Tuning a nanobody against the manganese regulator MntR

The starting design is a 118-residue nanobody that rests on the helices of MntR, a manganese transport regulator from Ruminococcus. Nothing here is measured in a lab: the structures are computed, and each outcome is judged from the modelled interface. Numbering runs sequentially along each chain.

Target: MKLCAGQYKYLLTVYELSKTLKTVRSVDIANSLSVTRPSVSKMLKCMARLELIEPEYATSVIMTDLGKETAKNLSVNFNTINTFFTEILKLDEHSAHEQSILFLASFPETTVEKLSAITRNTIKKRHKKAHENNT

Starting nanobody: EVQLVESGGGLVQPGGSLRLSCAASGYTIIFAKMGWYRQAPGKGREFVAAIKNVDSIKYADSVKGRFTISRDNSKNTVYLQMNSLRAEDTAVYYCAAESTFLKTLAYWGQGTQVTVSS

This is the structural model for those sequences.
């Protein structure tokens, strides 16, 4: 499923909060993203229409199985692409964070997979070289 | 089905050493900030050490110079080498992985007990 950058950001936010909070509420999302409660409400309506969250989101935000699987895949891809931006391109963490979301929303899965492979290989080579220098 | 499994805890005399391991499954640690935390009886969980790569390592002041964090990406495993152990190091030690998106600790291990006693 291909989402826009805003939808990816909200989906990841709900996913991450659900790992630390017993109940995820719209106020928790608003605080995490520094956005207004009406903006959160508008996006939650969209996410429910896409079947990423349960329709009774007014009291608590609960991800569907589709929502959880989508968020899990997106989280893996975000971590990989963010590593490319921080460790290979040497972008600061804020820029890397924003550009990773934009990249995932704008480019096809095949491009993401190829960049992920390059990233993994480059980091592996750096780790191997660091190990040799320490022995 | 992400699991972090700590091992290597035990009973050791003051001045002794232990090496903790954290094996990850269902999660590739190469892209994650990994950390060790500990909790003594009746106290809150406290930070011990974290690693993202060889030039991005941090320690709590109370363990600097005695503990060394490292990782082996081929084994998907993080280590904590603990030397010159003291009674105040007695705690349950937890491995944790940090998500980069919200920078929260997304996954925790079950913990391994370290006891430093005569």
């Amino acid at each position: 499923m291909k989402l826009c950058a805003g939808q990816y950001k909200y989906l990841l936010t709900v996913y991450e909060l659900s790992k630390t909070l017993k109940t995820v509420r719209s106020v928790d999302i608003a605080n995490s993203l520094s956005v207004t409660r009406p903006s959160v409400s508008k996006m939650l309506k969209c996410m429910a229409r896409l079947e990423l969250i349960e329709p009774e989101y007014a009291t608590s935000v609960i991800m569907t199985d589709l929502g959880k699987e989508t968020a899990k895949n997106l989280s893996v891809n975000f971590n990989t692409i963010n590593t490319f931006f921080t460790e290979i391109l040497k972008l600061d963490e804020h820029s890397a964070h924003e550009q990773s979301i934009l990249f995932l929303a704008s480019f096809p899965e095949t491009t993401v997979e190829k960049l992920s492979a390059i990233t993994r290989n480059t980091i592996k080579k750096r780790h191997k070289k660091a190990h040799e220098n320490n022995t | 089905e992400v699991q972090l499994v700590e091992s290597g805890g035990g009973l050791v005399q003051p001045g002794g050493s232990l090496r903790l391991s954290c094996a990850a499954s269902g999660y590739t640690i190469i892209f994650a900030k990994m950390g060790w935390y500990r909790q003594a009886p009746g106290k809150g969980r406290e930070f011990v050490a974290a690693i993202k790569n060889v030039d991005s390592i941090k320690y709590a002041d109370s363990v600097k110079g005695r503990f060394t964090i490292s990782r082996d990406n081929s084994k998907n495993t993080v280590y904590l080498q603990m030397n010159s152990l003291r009674a105040e190091d007695t705690a349950v030690y937890y491995c944790a992985a940090e998500s980069t998106f919200l920078k929260t600790l997304a996954y925790w291990g079950q913990g391994t007990q370290v006891t430093v006693s005569s």

CDR3 supplies much of the contact. Its Phe101 nestles among target residues including Leu12, Phe78 and His97, while the neighbouring Ser99 and Thr100 hydrogen-bond to the target's Glu16 and Asn79. In CDR1, Ile30 and Phe31 both lean on the target's Ile123. Each mutant is compared with the baseline, the best design so far.

1. T100K and F101V, both in CDR3, are together predicted to be advantageous. Lys100 trades threonine's contacts with the target's Phe78 and Asn79 for packing on Asn82. The smaller Val101 keeps the target's Leu12 and Phe78, adds Glu16 and preserves its backbone hydrogen bond to His97. A large ring appears unnecessary here, though neither mutation can take sole credit. Both enter the baseline.

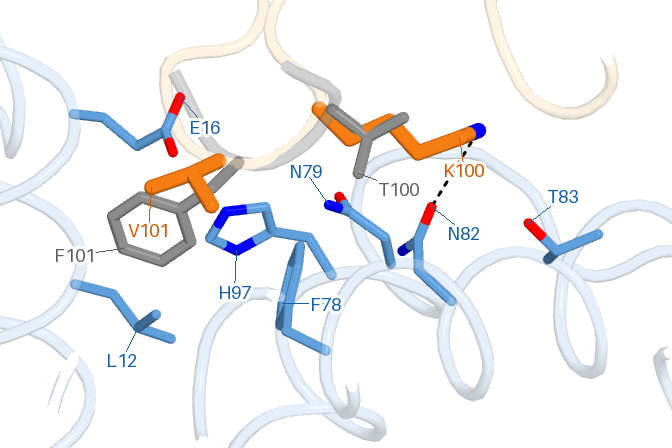
F101V and T100K near the target's Leu12, Phe78, Asn82 and His97, with old side chains gray, new ones orange and target residues blue. Only one of the repeated predictions is pictured each time, with dashes for its possible hydrogen bonds; the text counts only contacts that most of the models share.

2. I30L in CDR1 is expected to help. Isoleucine meets only the target's Ile123, whereas leucine also packs on Arg120 and Lys124, and its backbone hydrogen-bonds to His127. Leucine branches farther from the backbone, which may let it settle better against this helix. It is carried forward.

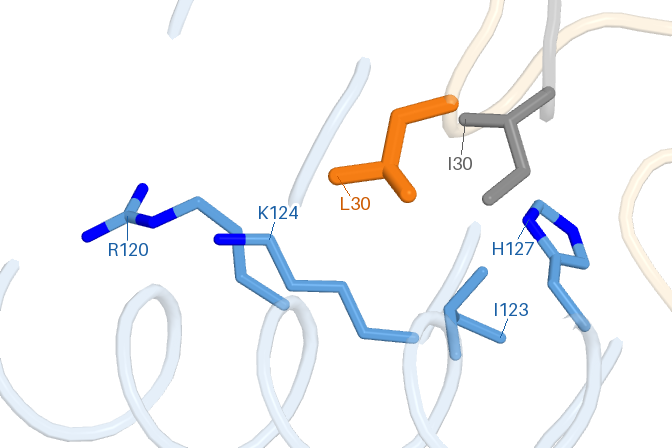
I30L with the target's Arg120, Ile123, Lys124 and His127.

3. With V54L in CDR2, the design ranks lower. Valine lies against the target's Glu87 and Arg126, but leucine meets His127 and Ala130 instead, and the binder's Leu30 loses the target's Arg120. The extra bulk seems to shift the fit, so valine stays.

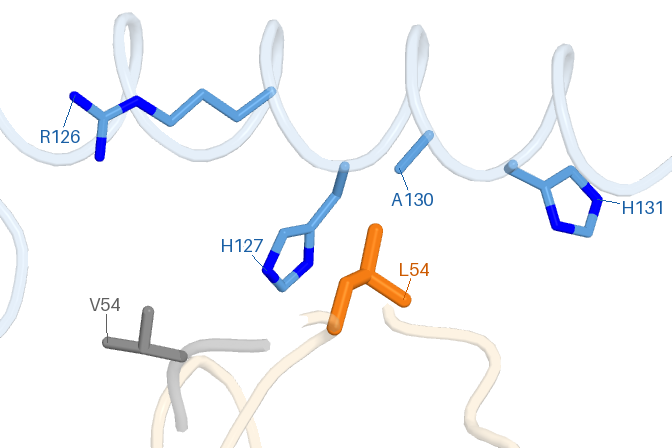
V54L near the target's Arg126, His127 and Ala130, with the old binder overlaid on the new pose.

4. K103R in CDR3 is predicted to be neutral. Both side chains pack on the target's His97, and arginine adds a hydrogen bond to His94 without evident benefit. Either long, positive residue seems to serve, and the baseline keeps lysine.

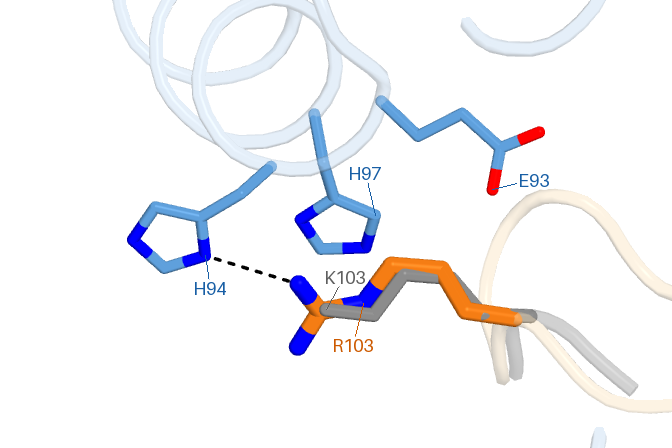
K103R beside the target's Glu93, His94 and His97.

5. L30V is predicted to be damaging. Where leucine lies along the target's Arg120, Ile123 and Lys124, valine only grazes Ile123 and His127. The binder's Phe31 and framework Arg71 also lose packing. Valine is probably too short to anchor the loop.

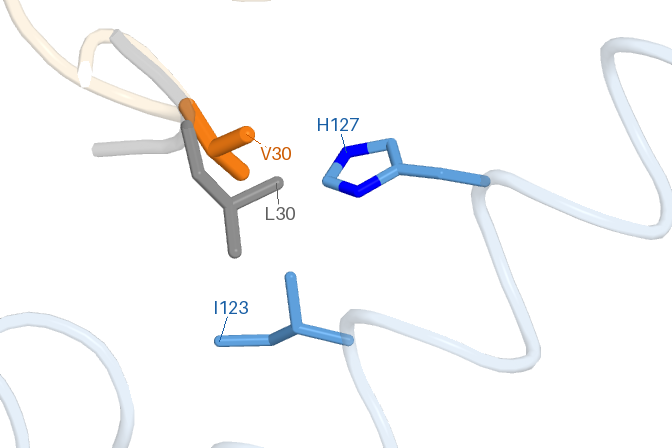
L30V near the target's Ile123 and His127, with the old binder overlaid on the new pose.

6. L30T ranks far lower. Threonine retains none of leucine's lasting contacts, and the binder's Asn53 and Arg71 come away from the target's Glu87 and His127. Threonine is about valine's size but carries a hydroxyl, which suggests that this spot needs nonpolar character as well as reach. Leu30 remains.

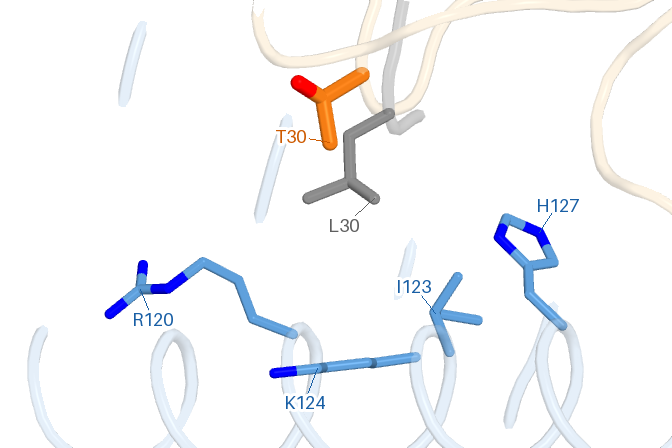
L30T with the target's Arg120, Ile123, Lys124 and His127.

7. The next mutant combines T28E and F31L in CDR1, N53Q in CDR2 and K100Q in CDR3, and is predicted to be beneficial. Glu28 forms a salt bridge with the target's Arg120, where threonine had no stable partner. Leu31 keeps the target's Thr80 and Thr83 but gives up Arg120 and Ile123. Gln53 still packs on the target's Glu87, and adds a hydrogen bond to Thr83 and a backbone one to His127. Gln100 supplements packing with hydrogen bonds to the target's Asn82, Thr83 and the backbone of Asn79. The new polar pairings plausibly help, although this mutant cannot separate them. All four mutations join the baseline.

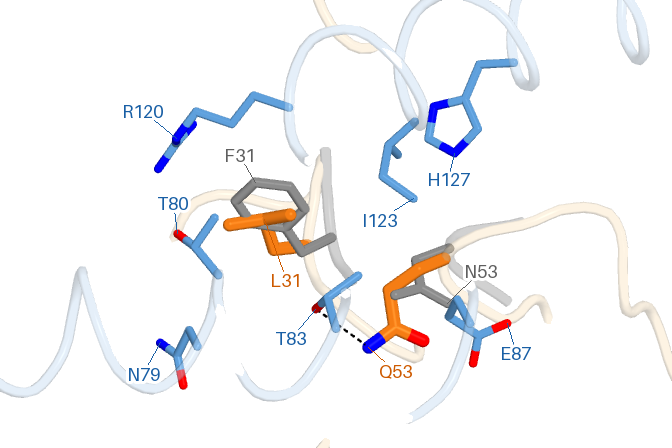
F31L and N53Q among the target's Thr80, Thr83, Glu87, Ile123 and His127.

8. S99D in CDR3 is predicted to be tolerated. Serine's hydrogen bond to the target's Glu16 gives way to packing between two negative side chains, and the binder's Lys52 and Gln100 lose polar contacts. These changes do not explain why the ranking holds. Serine is retained.

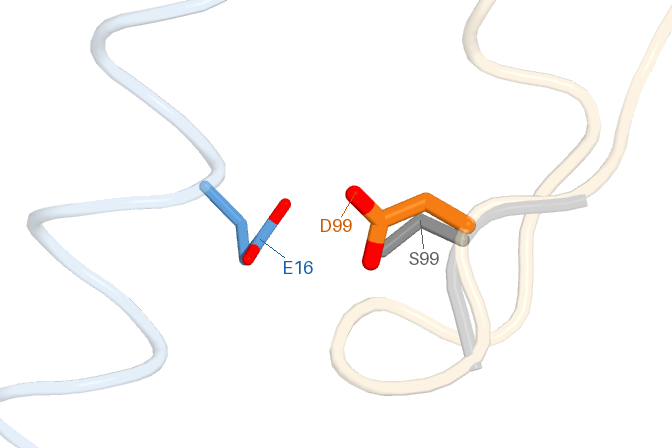
S99D next to the target's Glu16.

9. Making K33E, K52Y, Q53I and V101I together, across all three loops, leaves the ranking about level. The binder loses the salt bridges from Lys33 and Lys52 to the target's Glu93 and Glu87. Ile53 drops the hydrogen bond to the target's Thr83 but gains Ile123, while Ile101 adds the target's Ser75 to valine's contacts. Extra packing may offset the polar losses. None of the four is adopted.

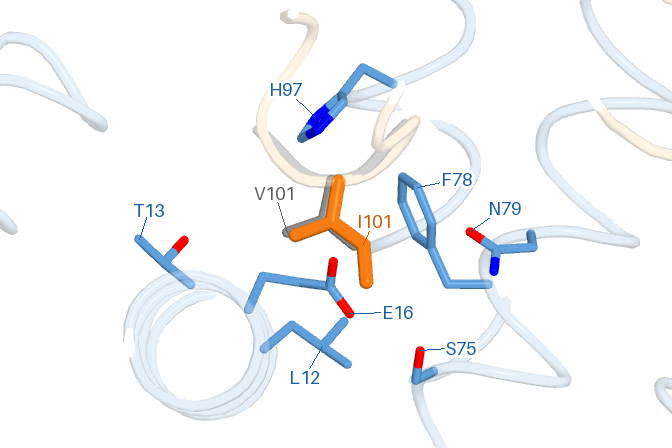
V101I amid the target's Leu12, Glu16, Ser75, Phe78 and His97.

10. E28K is expected to hurt. The salt bridge to the target's Arg120 disappears, lysine finds no regular partner, and the binder's Gln53 loses its hydrogen bond to the target's Thr83. Reversing the charge near an arginine is the likely problem, so glutamate stays.

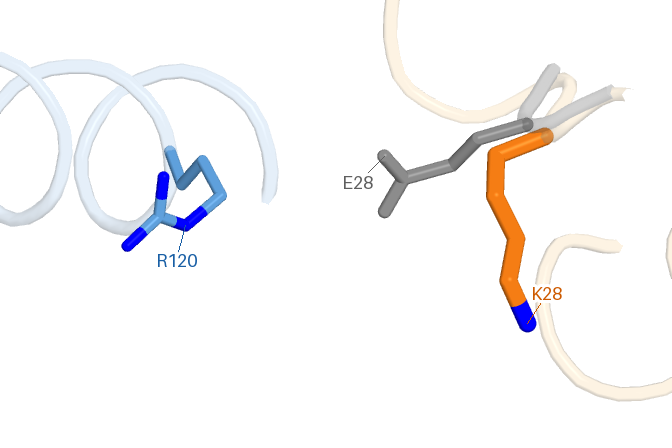
E28K and the target's Arg120.

11. Pairing E28K with V54S is predicted to be deleterious. The bridge to the target's Arg120 is again missing. Ser54 hydrogen-bonds to the target's Glu87 but gives up valine's packing on Ile123 and Arg126. Serine does not rescue the charge reversal, and its own effect is unclear. The baseline stands.

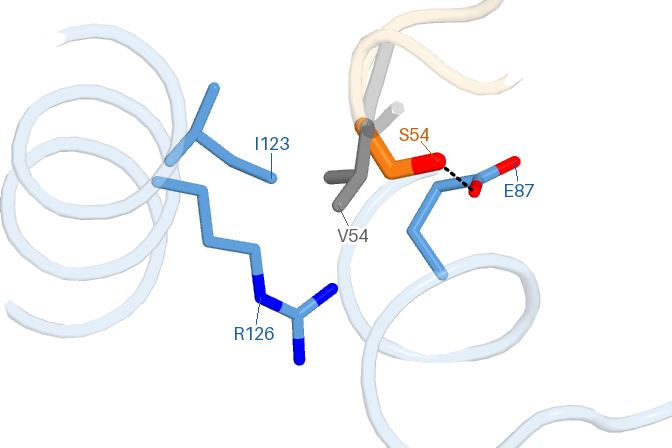
V54S with the target's Glu87, Ile123 and Arg126.

12. K52R in CDR2 ranks higher. Arginine keeps lysine's salt bridge to the target's Glu87 and also packs against that residue, perhaps thanks to its broad, flat tip. Nearby, the binder's Asp55 gains packing and a hydrogen bond with the target's His127. This mutant becomes the baseline.

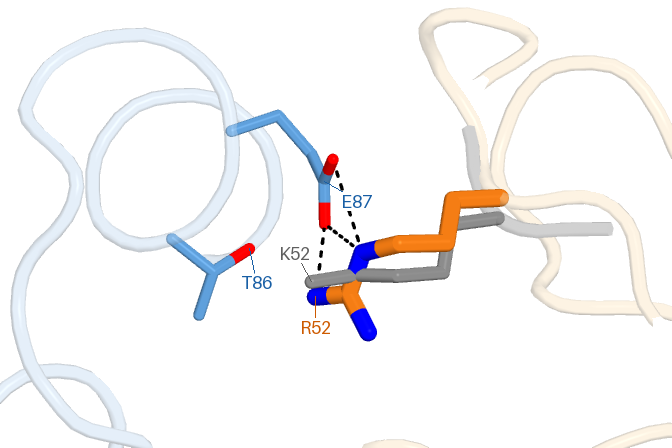
K52R beside the target's Thr86 and Glu87.

13. S56R in CDR2 and Q100K are together predicted to be damaging. Arg56 makes a salt bridge to the target's Glu87, where serine had no persistent contact. Lys100 packs on the target's Phe78, Asn79 and Asn82 but loses glutamine's hydrogen bonds, and the binder's Leu31 and Gln53 also shed contacts. The added bridge apparently cannot compensate, and both mutations are dropped.

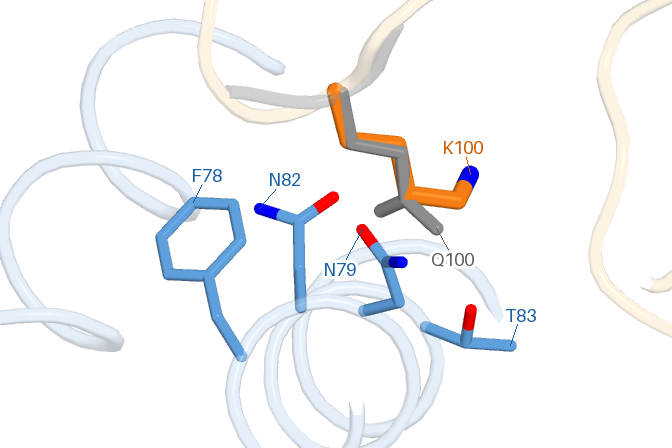
Q100K among the target's Phe78, Asn79, Asn82 and Thr83.

14. On its own, Q100K is expected to hurt. Packing again replaces the hydrogen bonds to the target's Asn79, Asn82 and Thr83, so this mutation could account for the previous result. Glutamine's amide both donates and accepts hydrogen bonds, which probably suits this uncharged polar patch better than lysine's charged tip. Lysine's place in the first mutant's improvement does not make it the best choice here, and Gln100 stays.

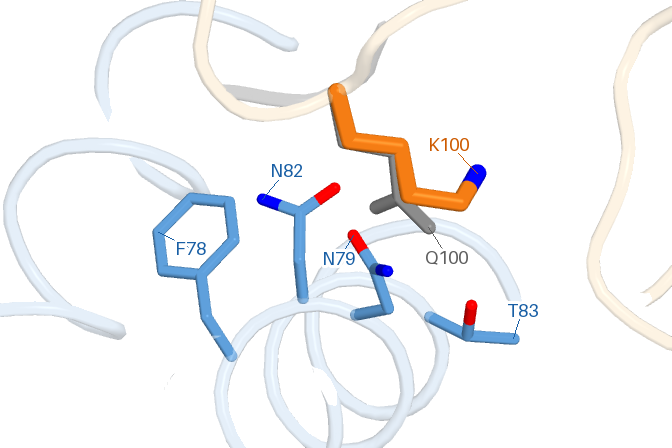
Q100K alone, with the target's Phe78, Asn79, Asn82 and Thr83.

15. A32H in CDR1 is predicted to be neutral. Histidine reaches the target's Asn79, whereas alanine has no sustained contact. Meanwhile, the binder's Leu31 swaps packing on the target's Thr83 for a backbone hydrogen bond, and framework Asn73 loses its bond to the target's His127. Gains and losses may cancel, and alanine is kept.

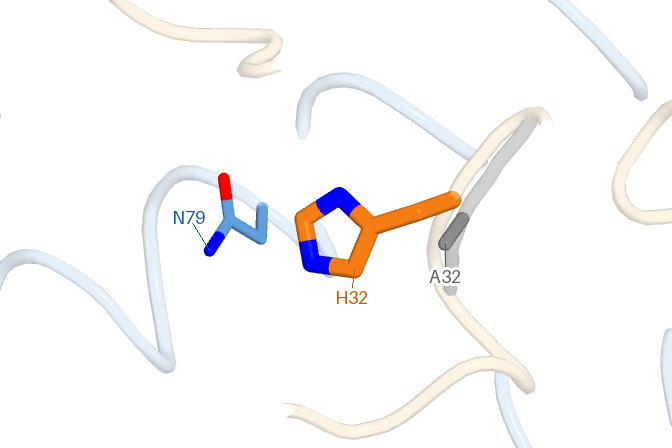
A32H near the target's Asn79.

16. With L30I and V101Q, the design ranks lower. Ile30 keeps the target's Ile123 and Lys124 and adds His127. Gln101 retains valine's contacts and adds hydrogen bonds to the target's Thr13 and His97, while the binder's Leu31 leaves the target's Thr83. These contacts offer no clear explanation. Placing an amide in a partly nonpolar pocket may be costly, but the mutant also undoes the favorable I30L, so glutamine cannot be singled out.

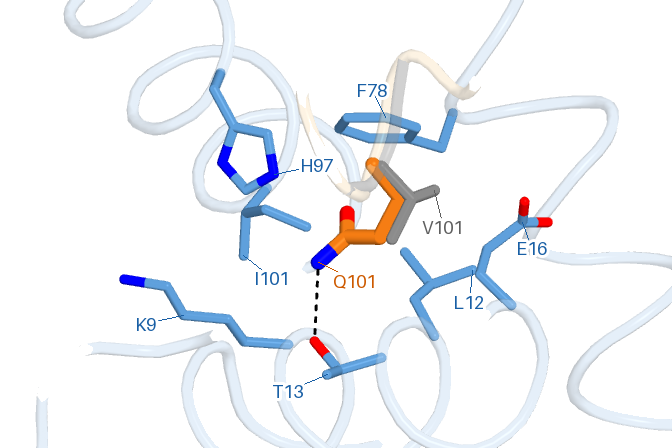
V101Q among the target's Leu12, Thr13, Glu16, Phe78 and His97.

The best design overall is mutant 12, which carries T28E, I30L, F31L, K52R, N53Q, T100Q and F101V. It ranks far higher than the start, and its interface is predicted with confidence.

Final nanobody: EVQLVESGGGLVQPGGSLRLSCAASGYEILLAKMGWYRQAPGKGREFVAAIRQVDSIKYADSVKGRFTISRDNSKNTVYLQMNSLRAEDTAVYYCAAESQVLKTLAYWGQGTQVTVSS

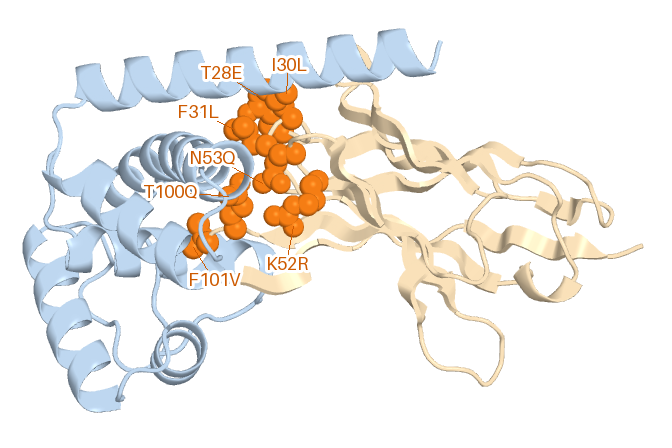
The final complex, with the target pale blue, the binder pale orange and side chains that differ from the start as orange spheres.

For this target, the predictions favor nonpolar anchors surrounded by well-matched polar partners. The best-supported choices are leucine at binder position 30, against the target's Ile123 and Lys124; an acid at 28, facing Arg120; arginine at 52, on Glu87; and glutamine at 100, bonding to Asn79, Asn82 and Thr83.

Valine at binder position 54 is preferred to leucine beside the target's Glu87 and Arg126. A compact nonpolar residue at 101 appears to suit the pocket formed by the target's Leu12, Phe78 and His97, and Leu31 and Gln53 sit well around the target's Thr83, though these three positions were only changed in combination. Binder positions 32, 99 and 103 each tolerate the one substitution tried.

The predictions disfavor short or polar side chains at binder position 30, lysine at 28 or 100, and extra bulk at 54. An added hydrogen bond or salt bridge does not reliably raise the ranking, so each is best weighed against the contacts lost around it.